# Designing a minibinder against a bacterial bS18 acetyltransferase

Our target was the bacterial [ribosomal protein bS18]-alanine N-acetyltransferase.

Target sequence: MEKATKYEIDYMRPVDLDEIVAIENVSFPSPWPRRIFEREIEALNSYKRVIRISGIVIAYIVTWTIHDEVHILNVAVHPDFRKIGLGEMLLRDCISLSKETGLKYAILEVRTSNIVAIKLYEKIGFRTMRLRKKYYSDNGEDAYVMMHELESYES

Starting binder: RAYSPASAKARIRQIKEILRDHLGLLRDPAIAERVQRLLDSDSDDLDEAYRIFRSMRRDLGSQ

Predicted starting complex, target first:
């Protein structure tokens, strides 16, 4: 048996949805409804993972793949487990798999006010490529488009 | 952003697949109408396809 406190990344499953929705609802002012997660579980071109501790979901990531790009749509961590690197762990796992499967770019959009997320993405290797003014319709907030080039060995 | 013609067509096709799969989840009818028009077209405008894709992502939420 592995270490009792080891965090393990696993595929997202339908049975995870109650716990995912609970985390989502306390993490964002405009949370995804359950129906979106249900669609994502069925999606074919989507990387969807959770971190569980003792069978309980404490973090998740959802992405879409377009050709050679992975688009990171949603990353969240249970409030009681934040600041111990779980979001970073999920992002690095996604990037590692994307490199192994030949993808060339990871792309995301993030509110300019979300300094914690921006710093995390920069730490991982994303850089700001573009500012999109008034991107978010709820409050008119700007977005950064951030990109991480995955093809360092082919340059 | 320089894509080959073949790569551009593949990207548009894949974007359309994602848009089609999520059309019923969109909240803003103006965005849903734009998605539907793109799905009904044979457009080769990749920048437009990505713009509509981003609008859909925004409408789906988590902001």
């Amino acid at each position: 048996m592995e270490k009792a406190t080891k965090y393990e990344i696993d595929y997202m499953r339908p049975v995870d949805l109650d716990e995912i929705v609970a985390i989502e609802n306390v993490s964002f002012p405009s949370p995804w409804p359950r129906r979106i997660f249900e669609r994502e579980i069925e999606a074919l071109n989507s990387y969807k993972r959770v971190i569980r501790i003792s069978g309980i979901v404490i973090a998740y990531i959802v992405t879409w793949t377009i050709h050679d790009e992975v688009h990171i749509l949603n990353v969240a961590v249970h409030p009681d487990f934040r600041k111990i690197g779980l979001g970073e762990m999920l992002l690095r796992d996604c990037i590692s798999l994307s490199k192994e499967t030949g993808l060339k770019y990871a792309i995301l959009e993030v509110r300019t006010s979300n300094i914690v997320a921006i710093k995390l993405y920069e730490k991982i290797g994303f850089r700001t490529m573009r500012l999109r003014k008034k991107y978010y319709s709820d409050n008119g907030e700007d977005a950064y488009v951030m990109m991480h080039e995955l093809e360092s060995y082919e340059s | 952003r320089a894509y080959s013609p073949a790569s551009a067509k593949a990207r548009i096709r894949q974007i359309k697949e994602i848009l089609r799969d999520h059309l019923g989840l969109l909240r803003d009818p103006a965005i849903a109408e734009r998605v539907q028009r793109l799905l009904d077209s044979d457009s080769d405008d990749l920048d437009e396809a990505y713009r509509i894709f981003r609008s859909m992502r925004r409408d789906l939420g988590s902001q």

All structures here were modeled, and the effects on binding are computed estimates that no experiment has tested.

## The binder's helices and the target's strands

The first candidate was S55Q+R57V+Q63L. In the binder's third helix, S55 had no steady partner, while R57 lay against target W64 and L73 and hydrogen-bonded to H71 and the I72 backbone. In the tail, Q63 rested on target Y136.

This was a far poorer predicted binder. It docked differently, with V57 against target N45 and neither Q55 nor L63 engaged. Losing the helix and tail contacts together may have unseated it.

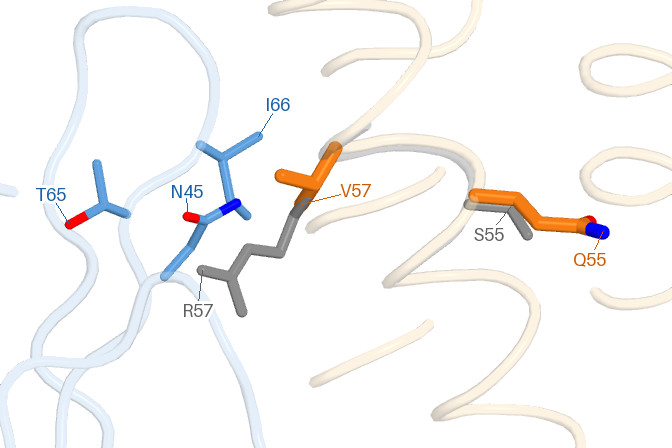
R57V and S55Q near target N45, T65 and I66, with the old binder overlaid on the new pose, old side chains gray, new ones orange and target residues blue. Each close-up shows one of several predicted models, with close polar atoms joined by dashes; a bond that most other predictions lack is treated as absent in the text.

Next came Q14R+L25R+R54Q. In the first helix, Q14 touched target H67 and bonded to its backbone, and L25 lay across target R35, I36 and R39. Binder R54 sat against the like-charged target R132.

The combination was predicted to be strongly deleterious. No reliable pose emerged, though placing R25 among the target's arginines could have caused repulsion.

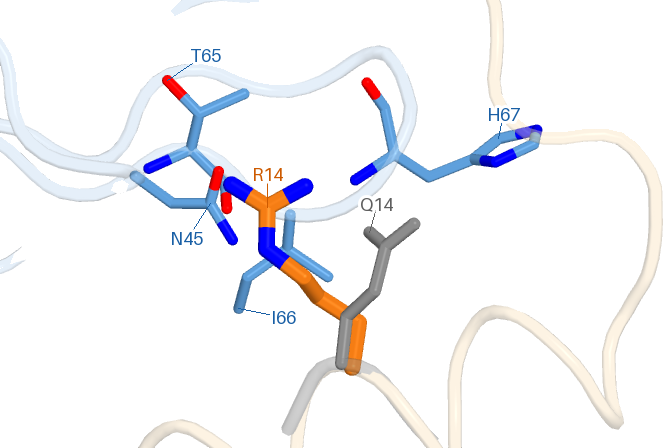
Q14R overlaid on the earlier pose, near target I66 and H67.

Q14E+L19M+R57I changed the glutamine at target H67, a leucine without steady contacts, and the arginine reaching target W64, H71 and L73.

By the model, this candidate was much less likely to bind. Its placement was uncertain, so contacts could not explain why.

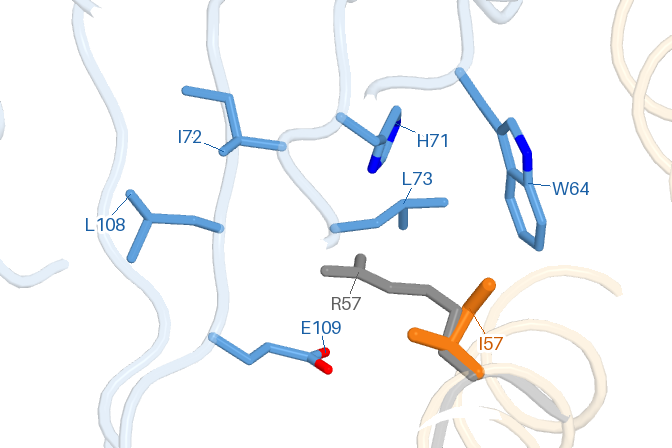
R57I overlaid on the earlier pose, with target W64, H71 and L73.

R11I+L25F+R57V revisited L25, on the target's helix, and R57, on its strands. It also replaced R11, which lay against target I66 and H67 and formed salt bridges with D68 and E69.

The result was a much poorer predicted binder, with no dependable pose. Removing those salt bridges was one plausible cause.

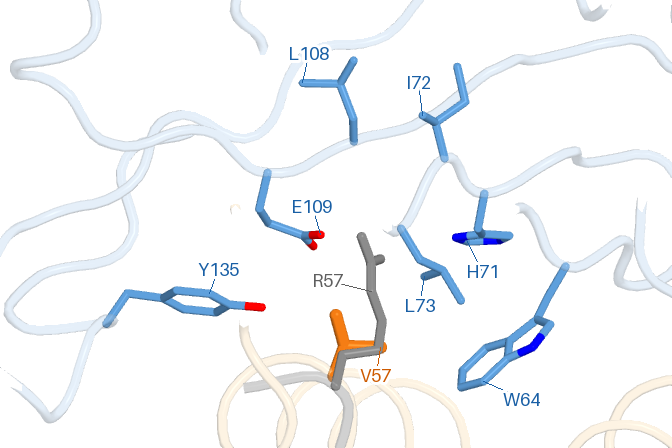
R57V with target W64, H71, I72 and L73.

## The third helix and the tail

F53A+R54K+R57K stayed within the third helix. F53 covered target W64, I66 and H71, R54 met target R132, and R57 bonded to target H71 and I72.

These replacements were predicted to be deleterious. In a different pose, A53 kept only target W64, K54 had no steady partner, and K57 merely grazed the target around N45 and T65. Alanine was probably too small to stand in for the ring.

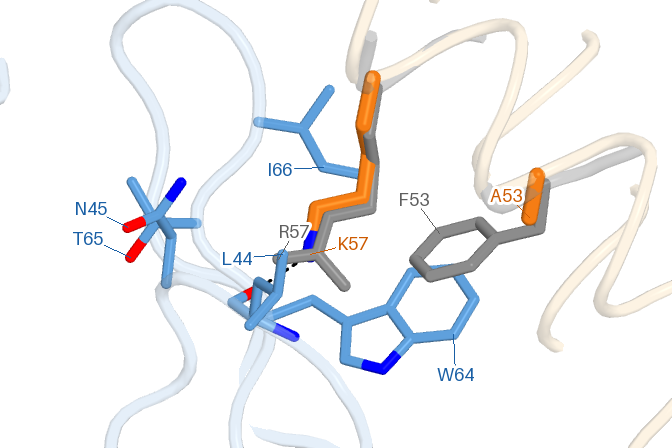
R57K and F53A near target N45, W64 and I66, with the old binder overlaid on the new pose.

Then came Y50I+R58E+G61I. Y50 leaned on target I66 and hydrogen-bonded to E69, R58 rested on target Y135, and G61 brushed target S30 and W32.

This candidate was far less likely to bind, by the model, and could not be placed with confidence. Isoleucine could not supply tyrosine's hydrogen bond, and bulk at position 61 may have restricted the tail.

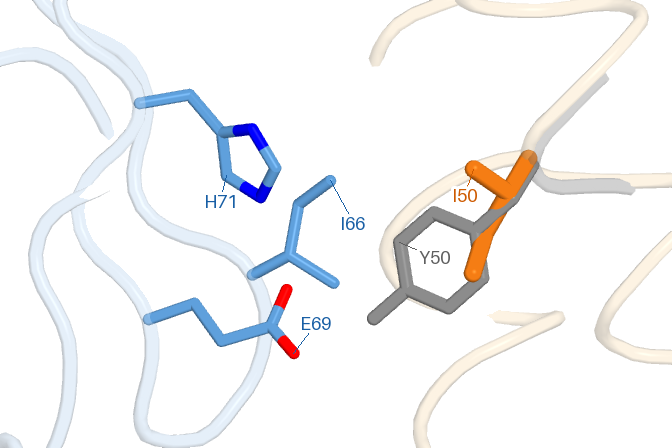
Y50I overlaid on the earlier pose, beside target I66, E69 and H71.

G61V+S62P+Q63F rewrote the tail. Between the lightly engaged G61 and Q63, which met target Y136, S62 hydrogen-bonded to target E24, W32 and N74, touched F28, and paired backbones with S30.

It proved a poorer predicted binder. All three new residues only skimmed the target, although binder Q14 and L60 gained contacts with target I66 and W32, respectively. Proline, lacking both a hydroxyl and a backbone NH, probably suited this polar site badly.

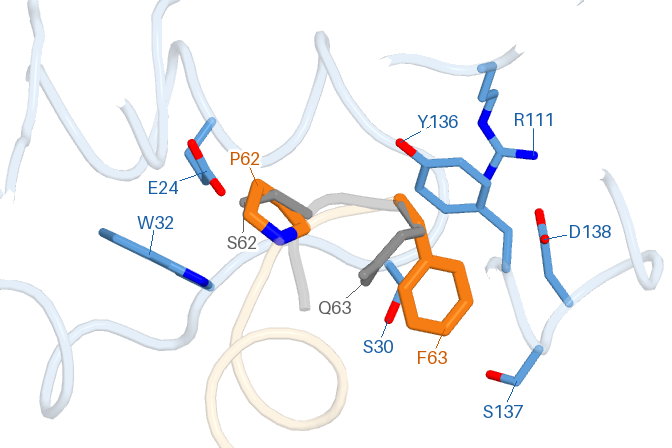
Q63F and S62P among target E24, S30, W32, R111 and Y136.

In D21N+R57V, the original aspartate bonded through its backbone to target R39, and the arginine spanned target W64, H71, I72 and L73.

The pair was predicted to be deleterious. N21 kept the backbone bond, but V57 held only target L73, suggesting that nothing in this candidate made up for the arginine's lost contacts.

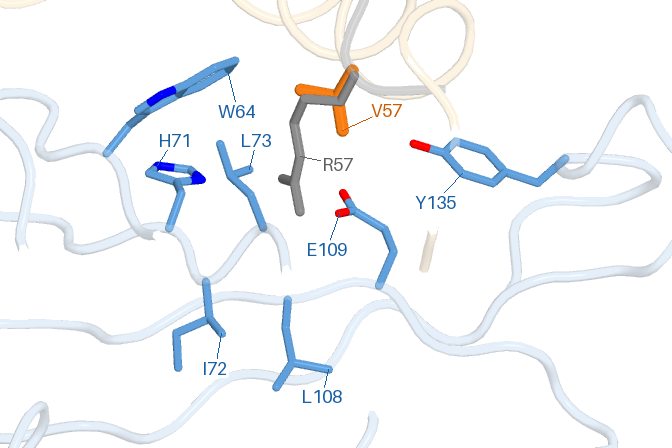
R57V beside target W64, H71, I72 and L73.

## The first helix and the target's H67 loop

A10I+D21N combined the same replacement opposite target R39 with one at A10, which only just reached target H67.

The predicted effect was neutral, and the starting binder remained the best design so far. N21 retained its backbone bond and I10 settled against target H67, but binder S7 lost its hydrogen bond to that histidine. Gain and loss may have cancelled.

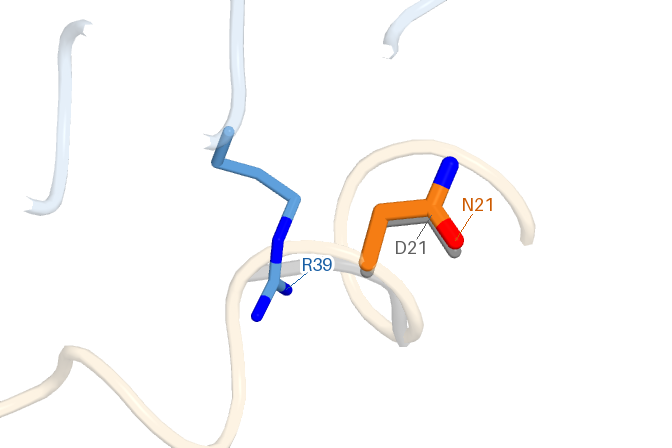
D21N beside target R39.

A10E+R27L altered two peripheral residues: A10 near target H67, and R27, in a binder loop, grazing target P31 and P33.

The model made this candidate much less likely to bind. The pose shifted, and neither new residue found a steady partner. Such faint original contacts did not explain so large an effect.

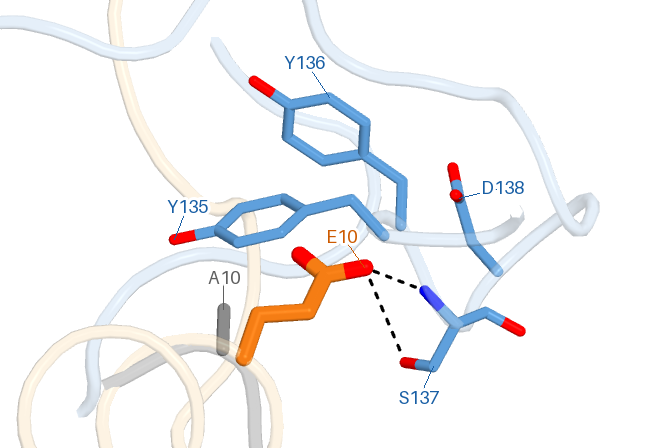
A10E with target Y135 through D138, the old binder overlaid on the new pose.

Q14D+R57V replaced the glutamine bonded to the target's H67 backbone and the arginine bonded to target H71 and I72.

This was a better predicted binder, and it became the best design so far. D14 kept the backbone bond and lay against target I66, while V57 touched target L73. At target H67, binder A10 made closer contact and binder S7 lost its bond. Since R57V had fared worse alongside D21N, the short aspartate plausibly helped by fitting this loop, but neither replacement was tested alone.

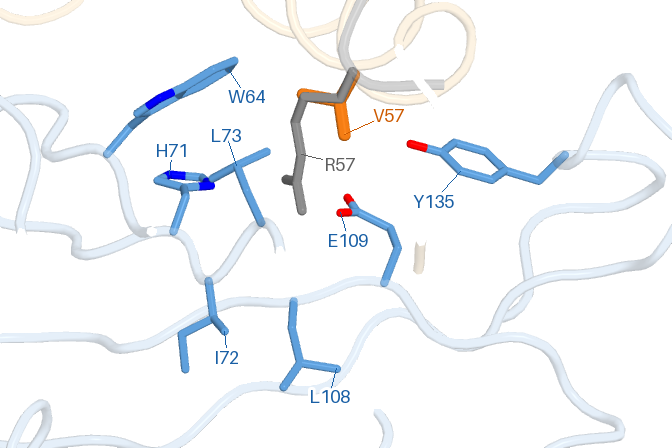
R57V near target W64, H71 and L73.

With D14 and V57 carried forward, the next candidate was R11Y+I18T. R11 paired with target D68 and E69, and I18 sat on target W64 and I66.

Together they were predicted to be strongly deleterious, and no trustworthy pose was found. Losing a complementary charge while making a hydrophobic contact smaller and more polar was a likely reason.

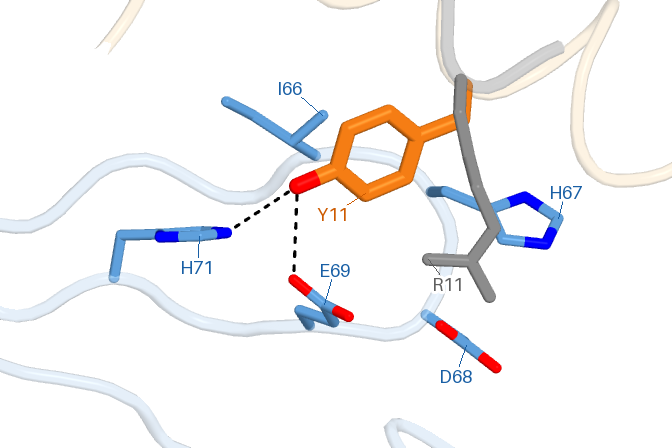
R11Y with target I66, H67, D68 and E69.

D14S+D21P+F53L changed the residues bonded to target H67 and R39, along with the ring over target W64, I66 and H71.

A far poorer predicted binder resulted. S14 kept its bond, P21 touched target R39 without one, and L53 no longer reached target H71. Binder H22 and V57 gained contacts, but R11 and Y50 came off target I66. Proline may have strained the first helix, and leucine may have underfilled the ring's site.

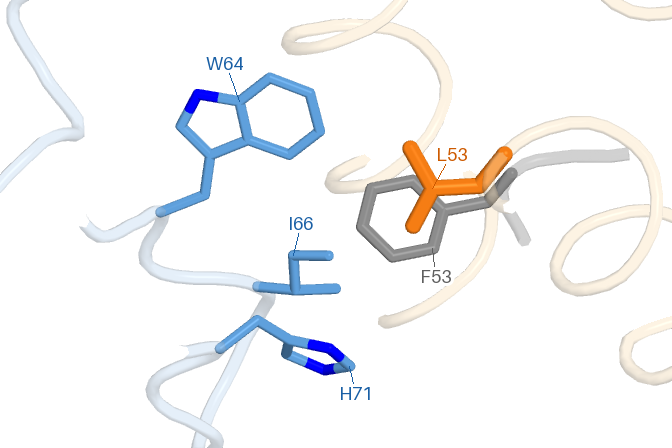
F53L with target W64, I66 and H71.

## Around the target's S30, R39 and H71

F53W+S62A replaced that same ring and the tail serine, which now bonded to target E24, N74 and the S30 backbone while touching F28 and W32.

By the model, this candidate was less likely to bind. A62 kept the packing and backbone bond but lost target E24 and N74. W53 extended to target L73, binder Q63 bonded to target Y135, and binder I18 left target I66. The larger ring may have crowded its neighbors, though its effect could not be separated from alanine's.

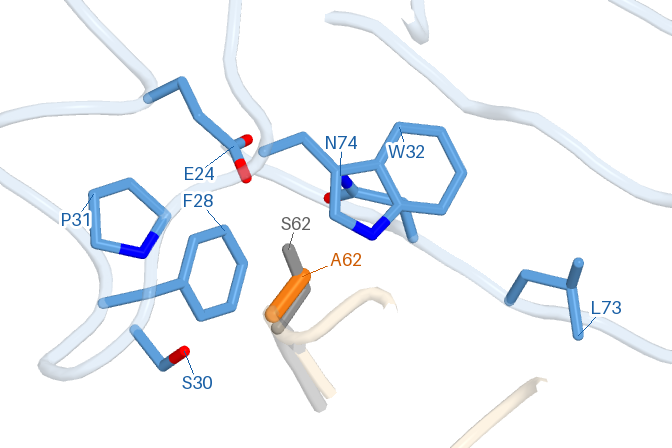
S62A among target E24, F28, S30, W32 and N74.

In A10I+E17A+L25F, the outgoing A10 rested on target H67, E17 had no steady partner, and L25 lay across target R35, I36 and R39.

The set was predicted to be beneficial, and all three joined the best design so far. I10 and F25 kept the same partners, A17 stayed free, and binder D21 lost its backbone bond to target R39. Larger nonpolar side chains perhaps covered these surfaces more fully, with the phenyl ring suiting the flat ends of the arginines.

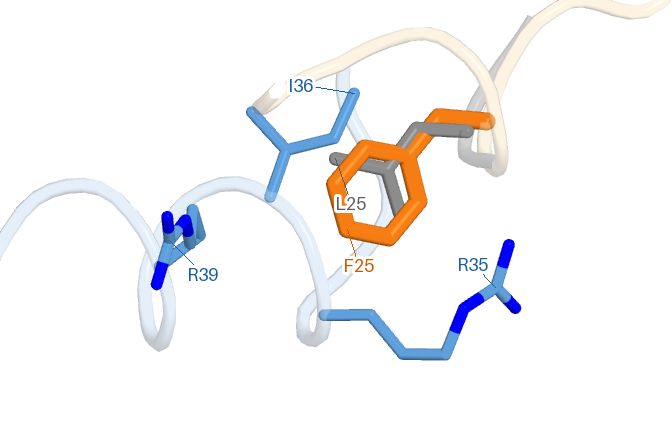
L25F against target R35, I36 and R39.

From there came H22L+R27F+Y50K. H22 bonded to target E40 and touched W64, R27 had no steady contact, and Y50 engaged target I66 and E69.

This candidate was much less likely to bind, by the model. It adopted another pose, with L22 on target I36 and R39, F27 unengaged, and K50 bonding to target H71 and forming a salt bridge with E109. These apparently could not replace the hydrogen bonds to target E40 and E69.

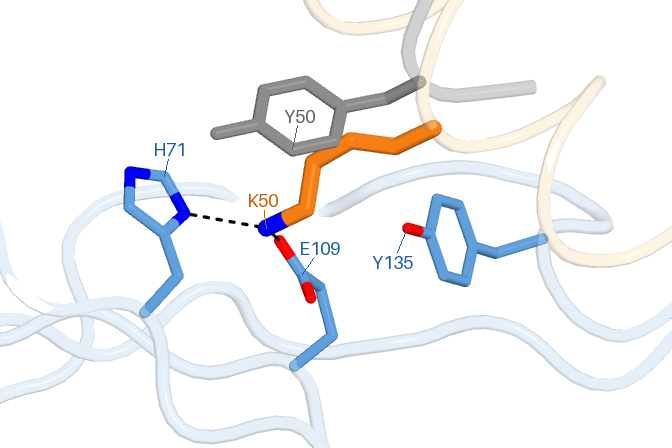
Y50K near target H71, E109 and Y135, with the old binder overlaid on the new pose.

D21N+F53Y+S62G changed an aspartate now salt-bridged to target R39, the ring on target W64, I66 and H71, and the serine bonded to target E24, S30, W32 and N74.

It was a better predicted binder, and the replacements were kept. N21 regained the backbone bond to target R39, and Y53 preserved the ring's packing while hydrogen-bonding to target H71. G62 retained only the backbone pairing with target S30, and binder Q63 gained a backbone bond to target R111. The added hydroxyl and a more flexible tail may together have outweighed the lost contacts.

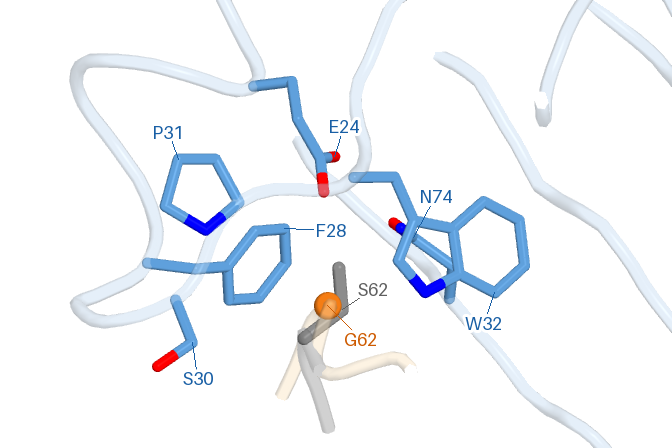
S62G among target E24, S30, W32 and N74.

## The interface as a whole

That candidate was the best overall. It carried A10I+Q14D+E17A+D21N+L25F+F53Y+R57V+S62G and was a far better predicted binder than the start, with a confidently modeled interface.

Final binder: RAYSPASAKIRIRDIKAILRNHLGFLRDPAIAERVQRLLDSDSDDLDEAYRIYRSMVRDLGGQ

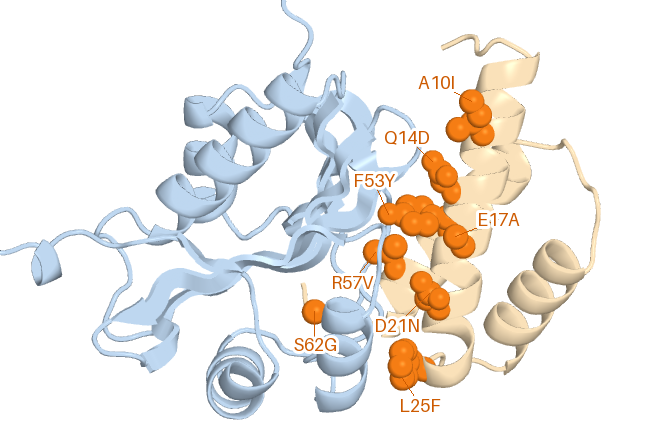
The final complex, with the target pale blue, the binder pale orange and side chains that differ from the start as orange spheres.

So what did this target want? The predictions favored hydrophobic cover for target W64 and I66, supplied by binder I15, I18, M56, L60 and a ring at position 53, with tyrosine also bonding to target H71. Around that core, they favored matched polar partners: binder R11 for target D68 and E69, a short acceptor at binder 14 for the target's H67 backbone, binder H22 for target E40, and binder Y50 for target E69.

At the edges, the favored design had larger nonpolar residues at binder positions 10 and 25, and backbone hydrogen bonds from N21 and a glycine-rich tail. Valine at 57 was favored only alongside D14.

The predictions went against combinations that removed the binder's R11, H22 or Y50, put proline at 21 or 62, added bulk at 61, or placed arginine at 25, and against those with alanine, leucine or tryptophan at 53. Because replacements always came in groups, each preference for a single position remained an inference.